The surface this nanobody covers is a short helical stretch and its flanking loops on a putative transcriptional regulator from Burkholderiales. It is a largely polar patch, with charged and hydrogen-bonding side chains set around a few hydrophobic ones.

The target sequence, which may be one domain of the protein: MNKRNLFSEMMEGFDALQAEREGKLTLKRTSLEHRPMPRLSAEEVANIRRKLNVSQQVFARQLRIEARTIANWEQGISRPNAQASILLKLVECYPELLDKIGKL

The starting nanobody: QVQLQESGGGLVQPGGSLRLSCAASGSLSGYSVVGWYRQAPGKQREQVATISSEGRTYYADSVKGRFTISRDNAKNTVYLQMNSLKPEDTAVYYCNAAREGAFGYIEDSWGQGTQVTVSS

All structures and outcomes here are computed, so better and worse reflect predictions and never measured affinity. Residues are numbered sequentially along each chain, with no antibody numbering scheme.

At the outset, the nanobody's CDR3 lies along the target's Glu66, Arg68, Thr69, Asn72 and Ser78. CDR1, CDR2 and the framework residue Gln47 cover the target's Gln75, Gly76 and Ile77. Each step makes one or more substitutions in the reference, meaning the best nanobody so far, and is compared with it.

The first step, T57V in CDR2, is predicted to be neutral. Threonine only grazes the target's Ile77, and the similarly shaped valine does the same. Trading a hydroxyl for a methyl seems to matter little at the edge of the interface, and the reference stays as it is.

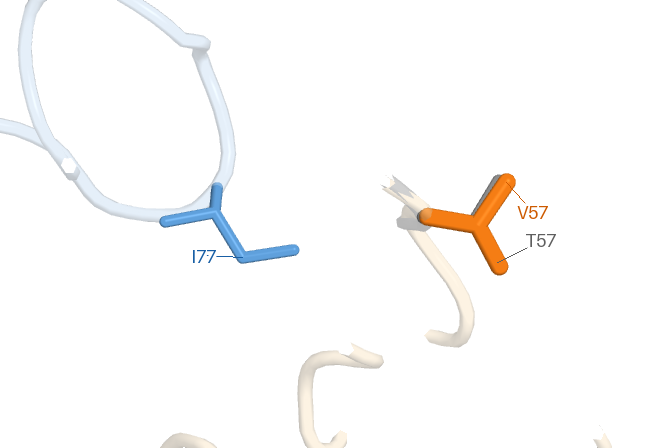
T57V beside the target's Ile77, with the old side chain in gray, the new one in orange and target residues in blue. In every panel, a dashed line is a polar contact in that particular model; the text goes by what most predictions agree on, which may be fewer bonds.

Y105N, in CDR3, is predicted to improve binding. The tyrosine only brushes the target's Glu66, and the asparagine is just as lightly engaged with Glu66 and Thr69. The more telling change is next door, where the binder's Gly104 gains a backbone-to-backbone hydrogen bond with Glu66. The smaller side chain may let the loop settle against the target. This design becomes the reference.

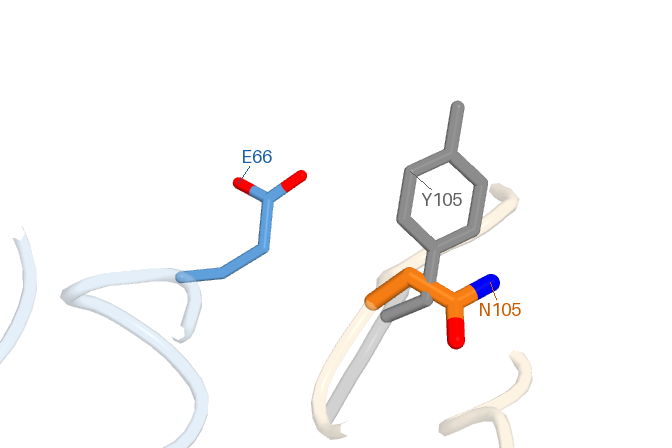
Y105N with the target's Glu66.

Back in CDR2, R56N ranks about level with the reference. Arginine hydrogen-bonds to the backbone of the target's Gly76 and Ile77 and rests against Ile77. The shorter asparagine keeps only the packing, which suggests that those hydrogen bonds add little on balance. The substitution is not adopted.

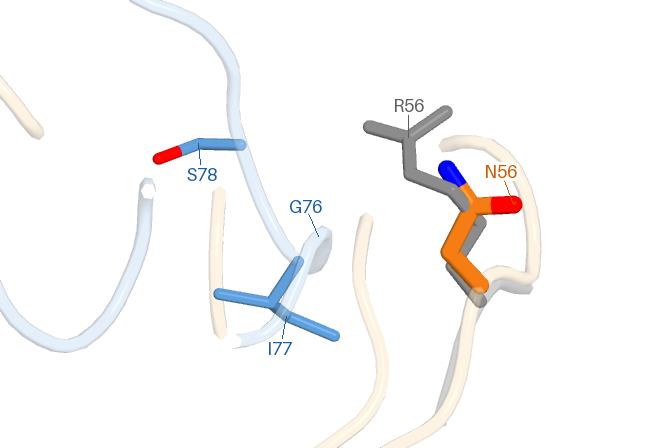
R56N with the target's Gly76, Ile77 and Ser78.

S52G, in the same loop, is also predicted to be neutral. Serine sits against the target's Ile77, whereas glycine hardly reaches it. Meanwhile the binder's Tyr58 picks up packing with Ile77, perhaps offsetting the loss. The reference is unchanged.

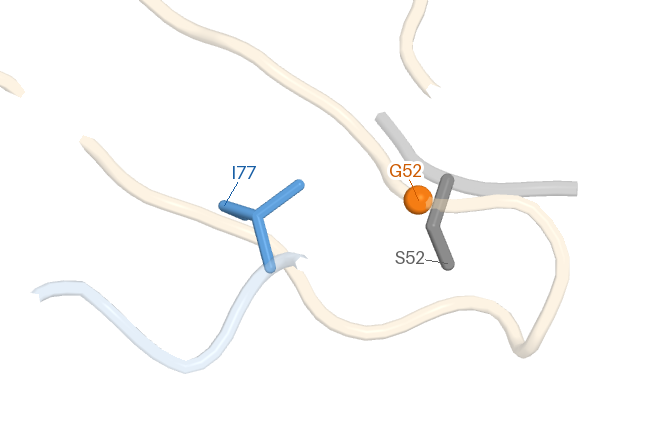
S52G next to the target's Ile77.

E100D, in CDR3, brings a large predicted loss. The glutamate hydrogen-bonds to the target's Asn72 and Ser78, and with aspartate the nanobody can no longer be placed with confidence. Both residues carry the same charge, so the likely issue is reach: a side chain one carbon shorter may leave the carboxylate too far from its partners. Glu100 stays.

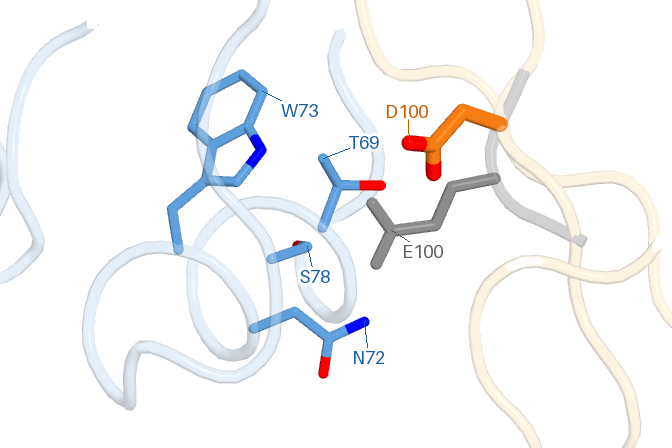
E100D among the target's Thr69, Asn72, Trp73 and Ser78.

The combination T57S/N96K/N105H/D108N ranks far lower and yields no reliable model of the complex. In the reference, the binder's Thr57 and Asn105 are peripheral, but Asn96 hydrogen-bonds to the target's Arg68 and Asp108 forms a salt bridge with it. Adding a positive charge near that arginine while removing a negative one is a plausible cause, though the four substitutions cannot be judged separately. None is kept.

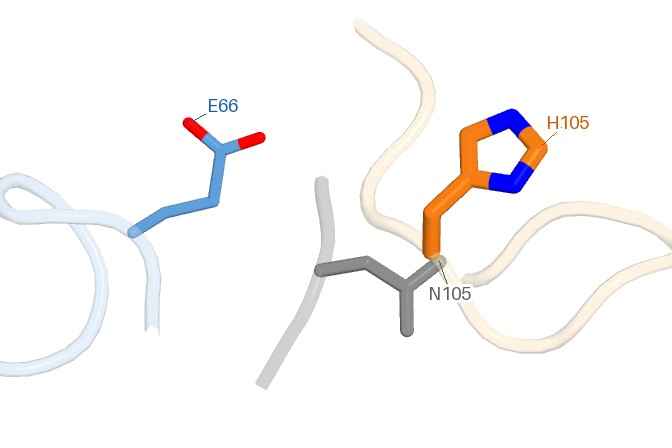
N105H near the target's Glu66, with the variant laid onto the earlier design's pose.

T50R, at the base of CDR2, is predicted to diminish binding sharply. Threonine makes only glancing contact with the target's Gln75 and Ile77, and the arginine variant has no dependable pose. A lightly touching residue need not have room to grow: arginine may crowd this spot, and its charge may sit badly near the target's Arg68. Thr50 remains.

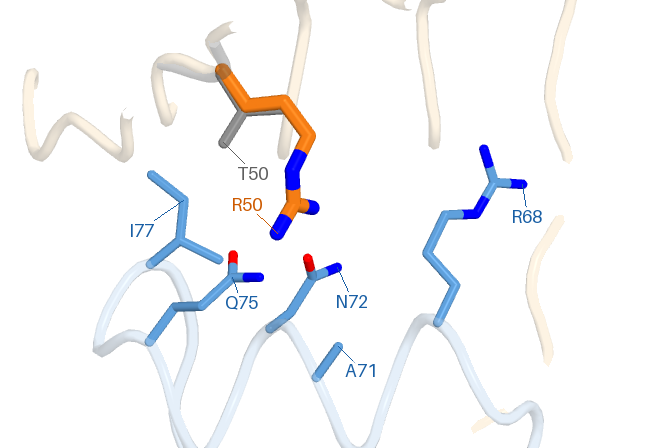
T50R overlaid on the earlier design's pose, with the target's Arg68, Ala71, Asn72, Gln75 and Ile77.

G104R/I106N, in CDR3, is predicted to be strongly deleterious and is discarded. The binder's Gly104 uses its backbone to hydrogen-bond with the target's Glu66 and Thr69, while Ile106 leans on Glu66. The variant's position on the target is uncertain. A bulky residue in place of glycine could disturb the loop's close approach, and asparagine offers less hydrophobic surface than isoleucine, so either could be responsible.

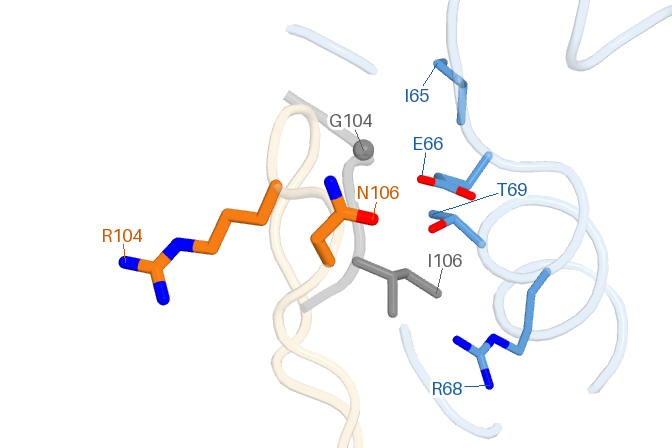
G104R/I106N overlaid on the earlier design's pose, with the target's Ile65, Glu66, Arg68 and Thr69.

With Y58L in CDR2, the design ranks far below the reference. The tyrosine lies against the target's Gln75, and with leucine no convincing arrangement emerges. Hydrophobicity alone is apparently insufficient here. A flat ring may cover the glutamine in a way that a branched side chain cannot, and the tyrosine is retained.

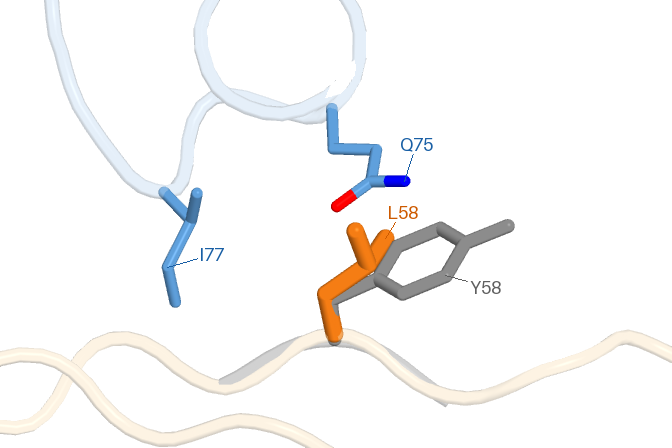
Y58L beside the target's Gln75 and Ile77, laid onto the earlier design's pose.

T50Y/S52R/R56F/N96Q gives a large predicted loss as well. The binder's Thr50, Ser52 and Arg56 all border the target's Ile77, with Arg56 also bonding to the backbone there, while Asn96 engages Arg68. Large side chains at 50 and 52 could overfill the space, phenylalanine cannot make arginine's hydrogen bonds, and glutamine shifts the amide outward. Without a trustworthy pose, these explanations cannot be told apart. The set is dropped.

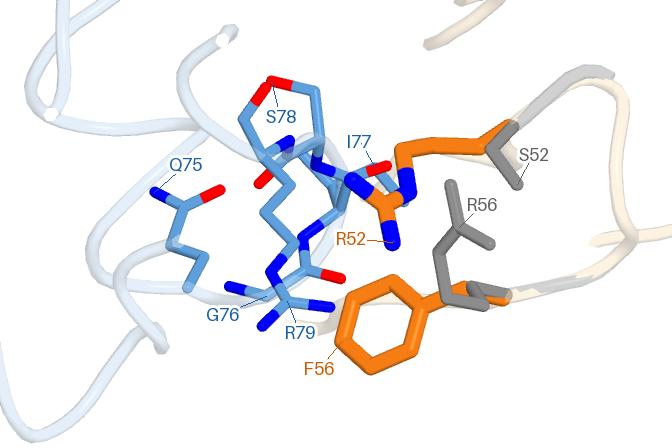
S52R and R56F on the earlier design's pose, with the target's Gln75, Gly76, Ile77, Ser78 and Arg79.

Y58I/G104M/I106Y/D108S is predicted to impair binding severely, again leaving the placement unresolved. It removes the ring that covers the target's Gln75, adds bulk at the two CDR3 positions facing Glu66, and gives up the charge that pairs with Arg68. Any of these could contribute, and the reference stands.

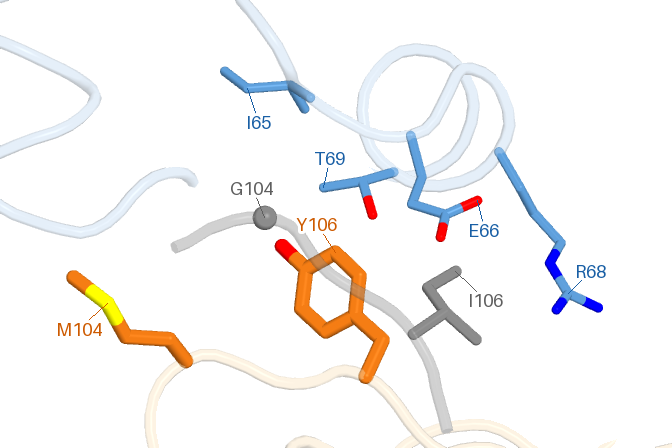
G104M and I106Y on the earlier design's pose, with the target's Ile65, Glu66, Arg68 and Thr69.

S52G/R56N, which pairs two earlier CDR2 substitutions, is predicted to boost binding. As before, glycine gives up most of serine's contact with the target's Ile77. This time, however, Asn56 hydrogen-bonds to the backbone of the target's Gly76, in place of arginine's bonds and packing. Each substitution was neutral alone, so the benefit appears to need both: glycine may give the loop the freedom to bring the shorter side chain within range. Both enter the new reference.

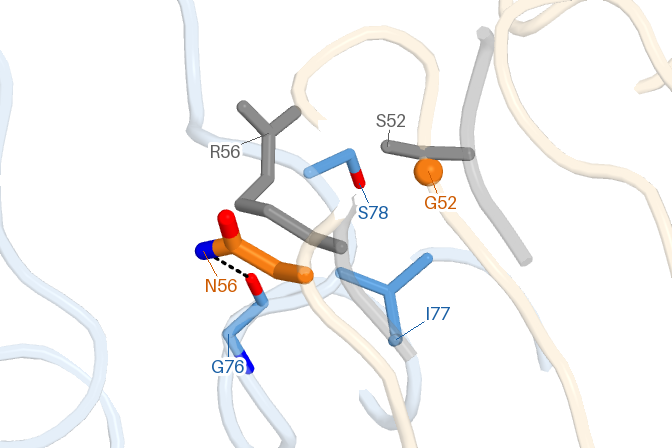
S52G/R56N with the target's Gly76, Ile77 and Ser78.

D108Y, in CDR3, ranks far lower. Aspartate forms the salt bridge with the target's Arg68, and the tyrosine variant cannot be positioned reliably. Here the position changes on its own, which supports the idea that the arginine needs an acidic partner, although tyrosine's bulk may also hurt. Asp108 is kept.

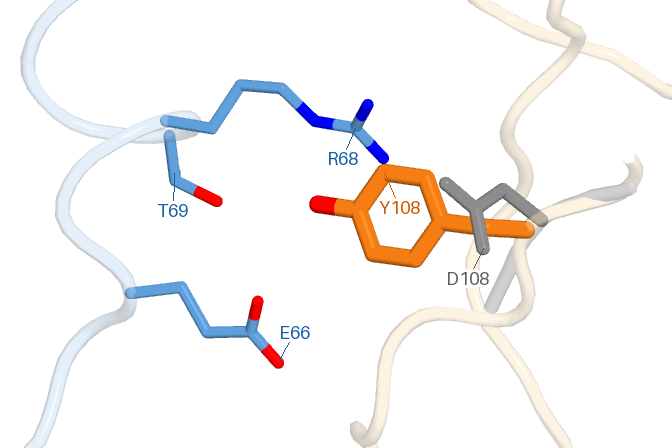
D108Y laid onto the earlier design's pose, with the target's Glu66, Arg68 and Thr69.

S32G/V33I/Y58F/F103L, spanning all three CDRs, produces a predicted gain. Position 32 has no consistent target contact before or after. Ile33 packs against the target's Ile77 as valine did, Phe58 preserves tyrosine's contacts with Gln75 and Ile77, and Leu103, like phenylalanine, only skims Arg64 and Ile65. Elsewhere, the binder's framework residue Tyr37 gains a hydrogen bond to the target's Arg68.

That bond and a snugger fit around Ile77 may explain the result, but no single substitution can take the credit. The hydroxyl at position 58 does appear dispensable. All four substitutions are carried into the reference.

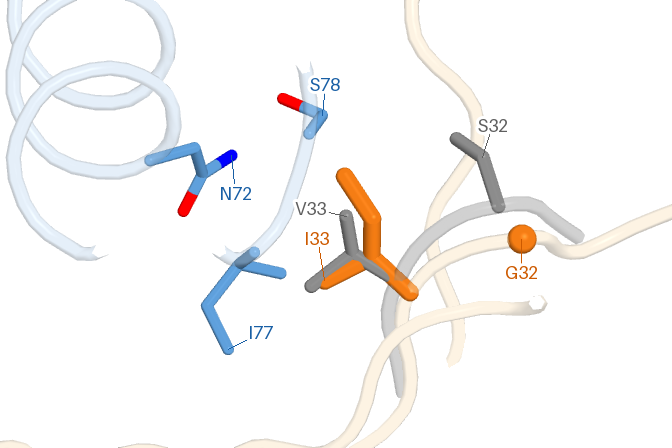
S32G and V33I with the target's Asn72, Ile77 and Ser78.

I33T/F58Y/N105Y/I106E is predicted to be highly deleterious, and its pose is uncertain. The tyrosines return to positions 58 and 105, and a polar threonine replaces the isoleucine against the target's Ile77. The binder's Ile106, which packs against Glu66 and Arg68 and bonds to Glu66 through its backbone, becomes acidic. Repulsion from Glu66 and poorer hydrophobic packing are both possible causes. The reference holds.

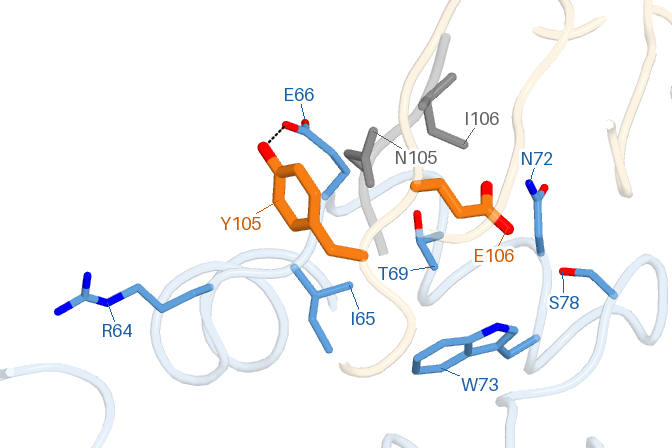
N105Y and I106E with the target's Arg64, Ile65, Glu66, Thr69, Asn72, Trp73 and Ser78.

N56Y, in CDR2, is predicted to diminish binding. Asparagine's hydrogen bond to the backbone of the target's Gly76 disappears, and tyrosine only grazes Gly76 and Ile77. The exposed backbone seems better served by a flexible polar side chain than by a rigid ring, so Asn56 stays.

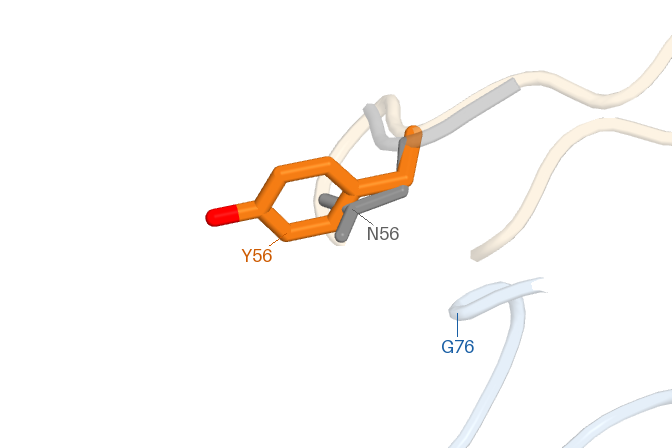
N56Y beside the target's Gly76.

F58M/A102L ranks far lower than the reference and is rejected. Methionine still packs against the target's Gln75 and Ile77, Leu102 keeps alanine's backbone hydrogen bond to Asn81, and the binder's Glu100 even gains contact with Thr69. The contacts do not explain the loss. It fits a preference for a ring at 58, but the leucine could also be responsible.

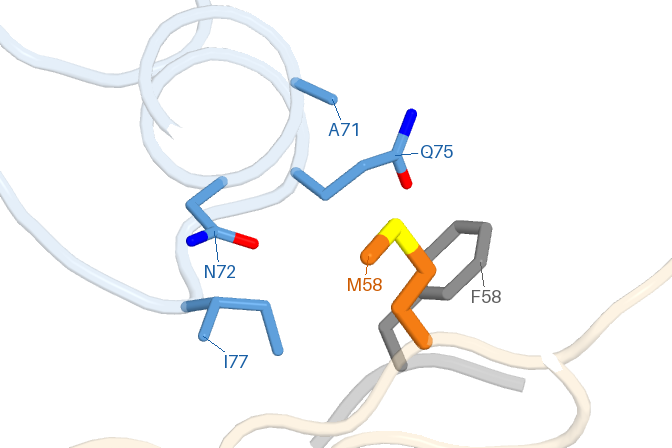
F58M with the target's Ala71, Asn72, Gln75 and Ile77.

I106T, in CDR3, is predicted to impair binding. Threonine retains the backbone hydrogen bond to the target's Glu66 and the packing against Arg68. It adds side-chain hydrogen bonds to Glu66 and Thr69, but loses the packing against Glu66. New polar bonds must pay for displacing water, and here they apparently fail to make up for isoleucine's hydrophobic contact. Ile106 is retained.

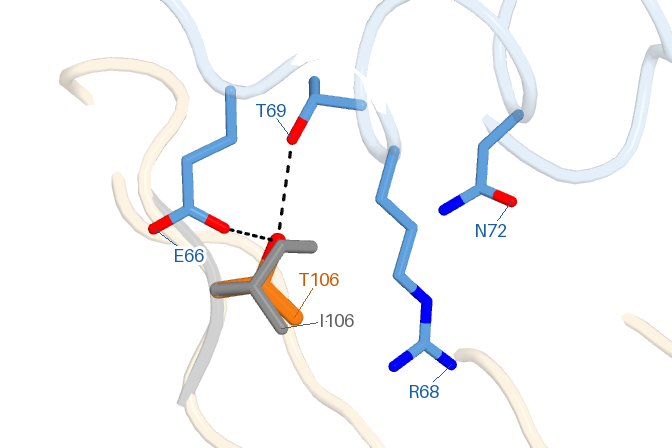
I106T with the target's Glu66, Arg68, Thr69 and Asn72.

The best design overall carries S32G/V33I/S52G/R56N/Y58F/F103L/Y105N. It ranks far higher than the starting nanobody, though its predicted interface is only moderately confident.

The final nanobody: QVQLQESGGGLVQPGGSLRLSCAASGSLSGYGIVGWYRQAPGKQREQVATIGSEGNTFYADSVKGRFTISRDNAKNTVYLQMNSLKPEDTAVYYCNAAREGALGNIEDSWGQGTQVTVSS

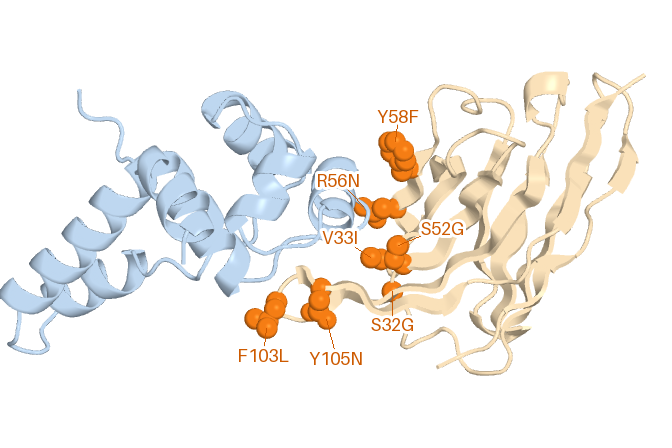
The final complex, with the target in pale blue, the binder in pale orange and side chains that differ from the start as orange spheres.

The predictions favor a binder that meets the target's Arg68 with an acidic Asp108, supported by hydrogen bonds from Asn96 and Tyr37. They also favor the full reach of glutamate at 100, which in the final model bonds to the target's Asn72, Trp73 and Ser78. Along the target's Glu66 and Thr69, the preferred CDR3 has glycine at 104 for backbone bonding, asparagine over tyrosine at 105, and hydrophobic isoleucine at 106. The backbone of the binder's Ala102 adds a link to the target's Asn81.

Around the target's Gln75 and Ile77, the favored arrangement is an aromatic ring at 58, an aliphatic side chain at 33 and a compact residue at 50, with the binder's Gln47 bonding to Gln75. Glycine at 52 and asparagine at 56 work as a pair to engage the backbone of the target's Gly76.

The predictions argue against shortening Glu100, losing the acid at 108, adding bulk at 50, putting tyrosine at 56, replacing the ring at 58, or trading the packing at 106 for polar bonds. Large residues at 52 and 104 look risky too, though they appear only alongside other substitutions.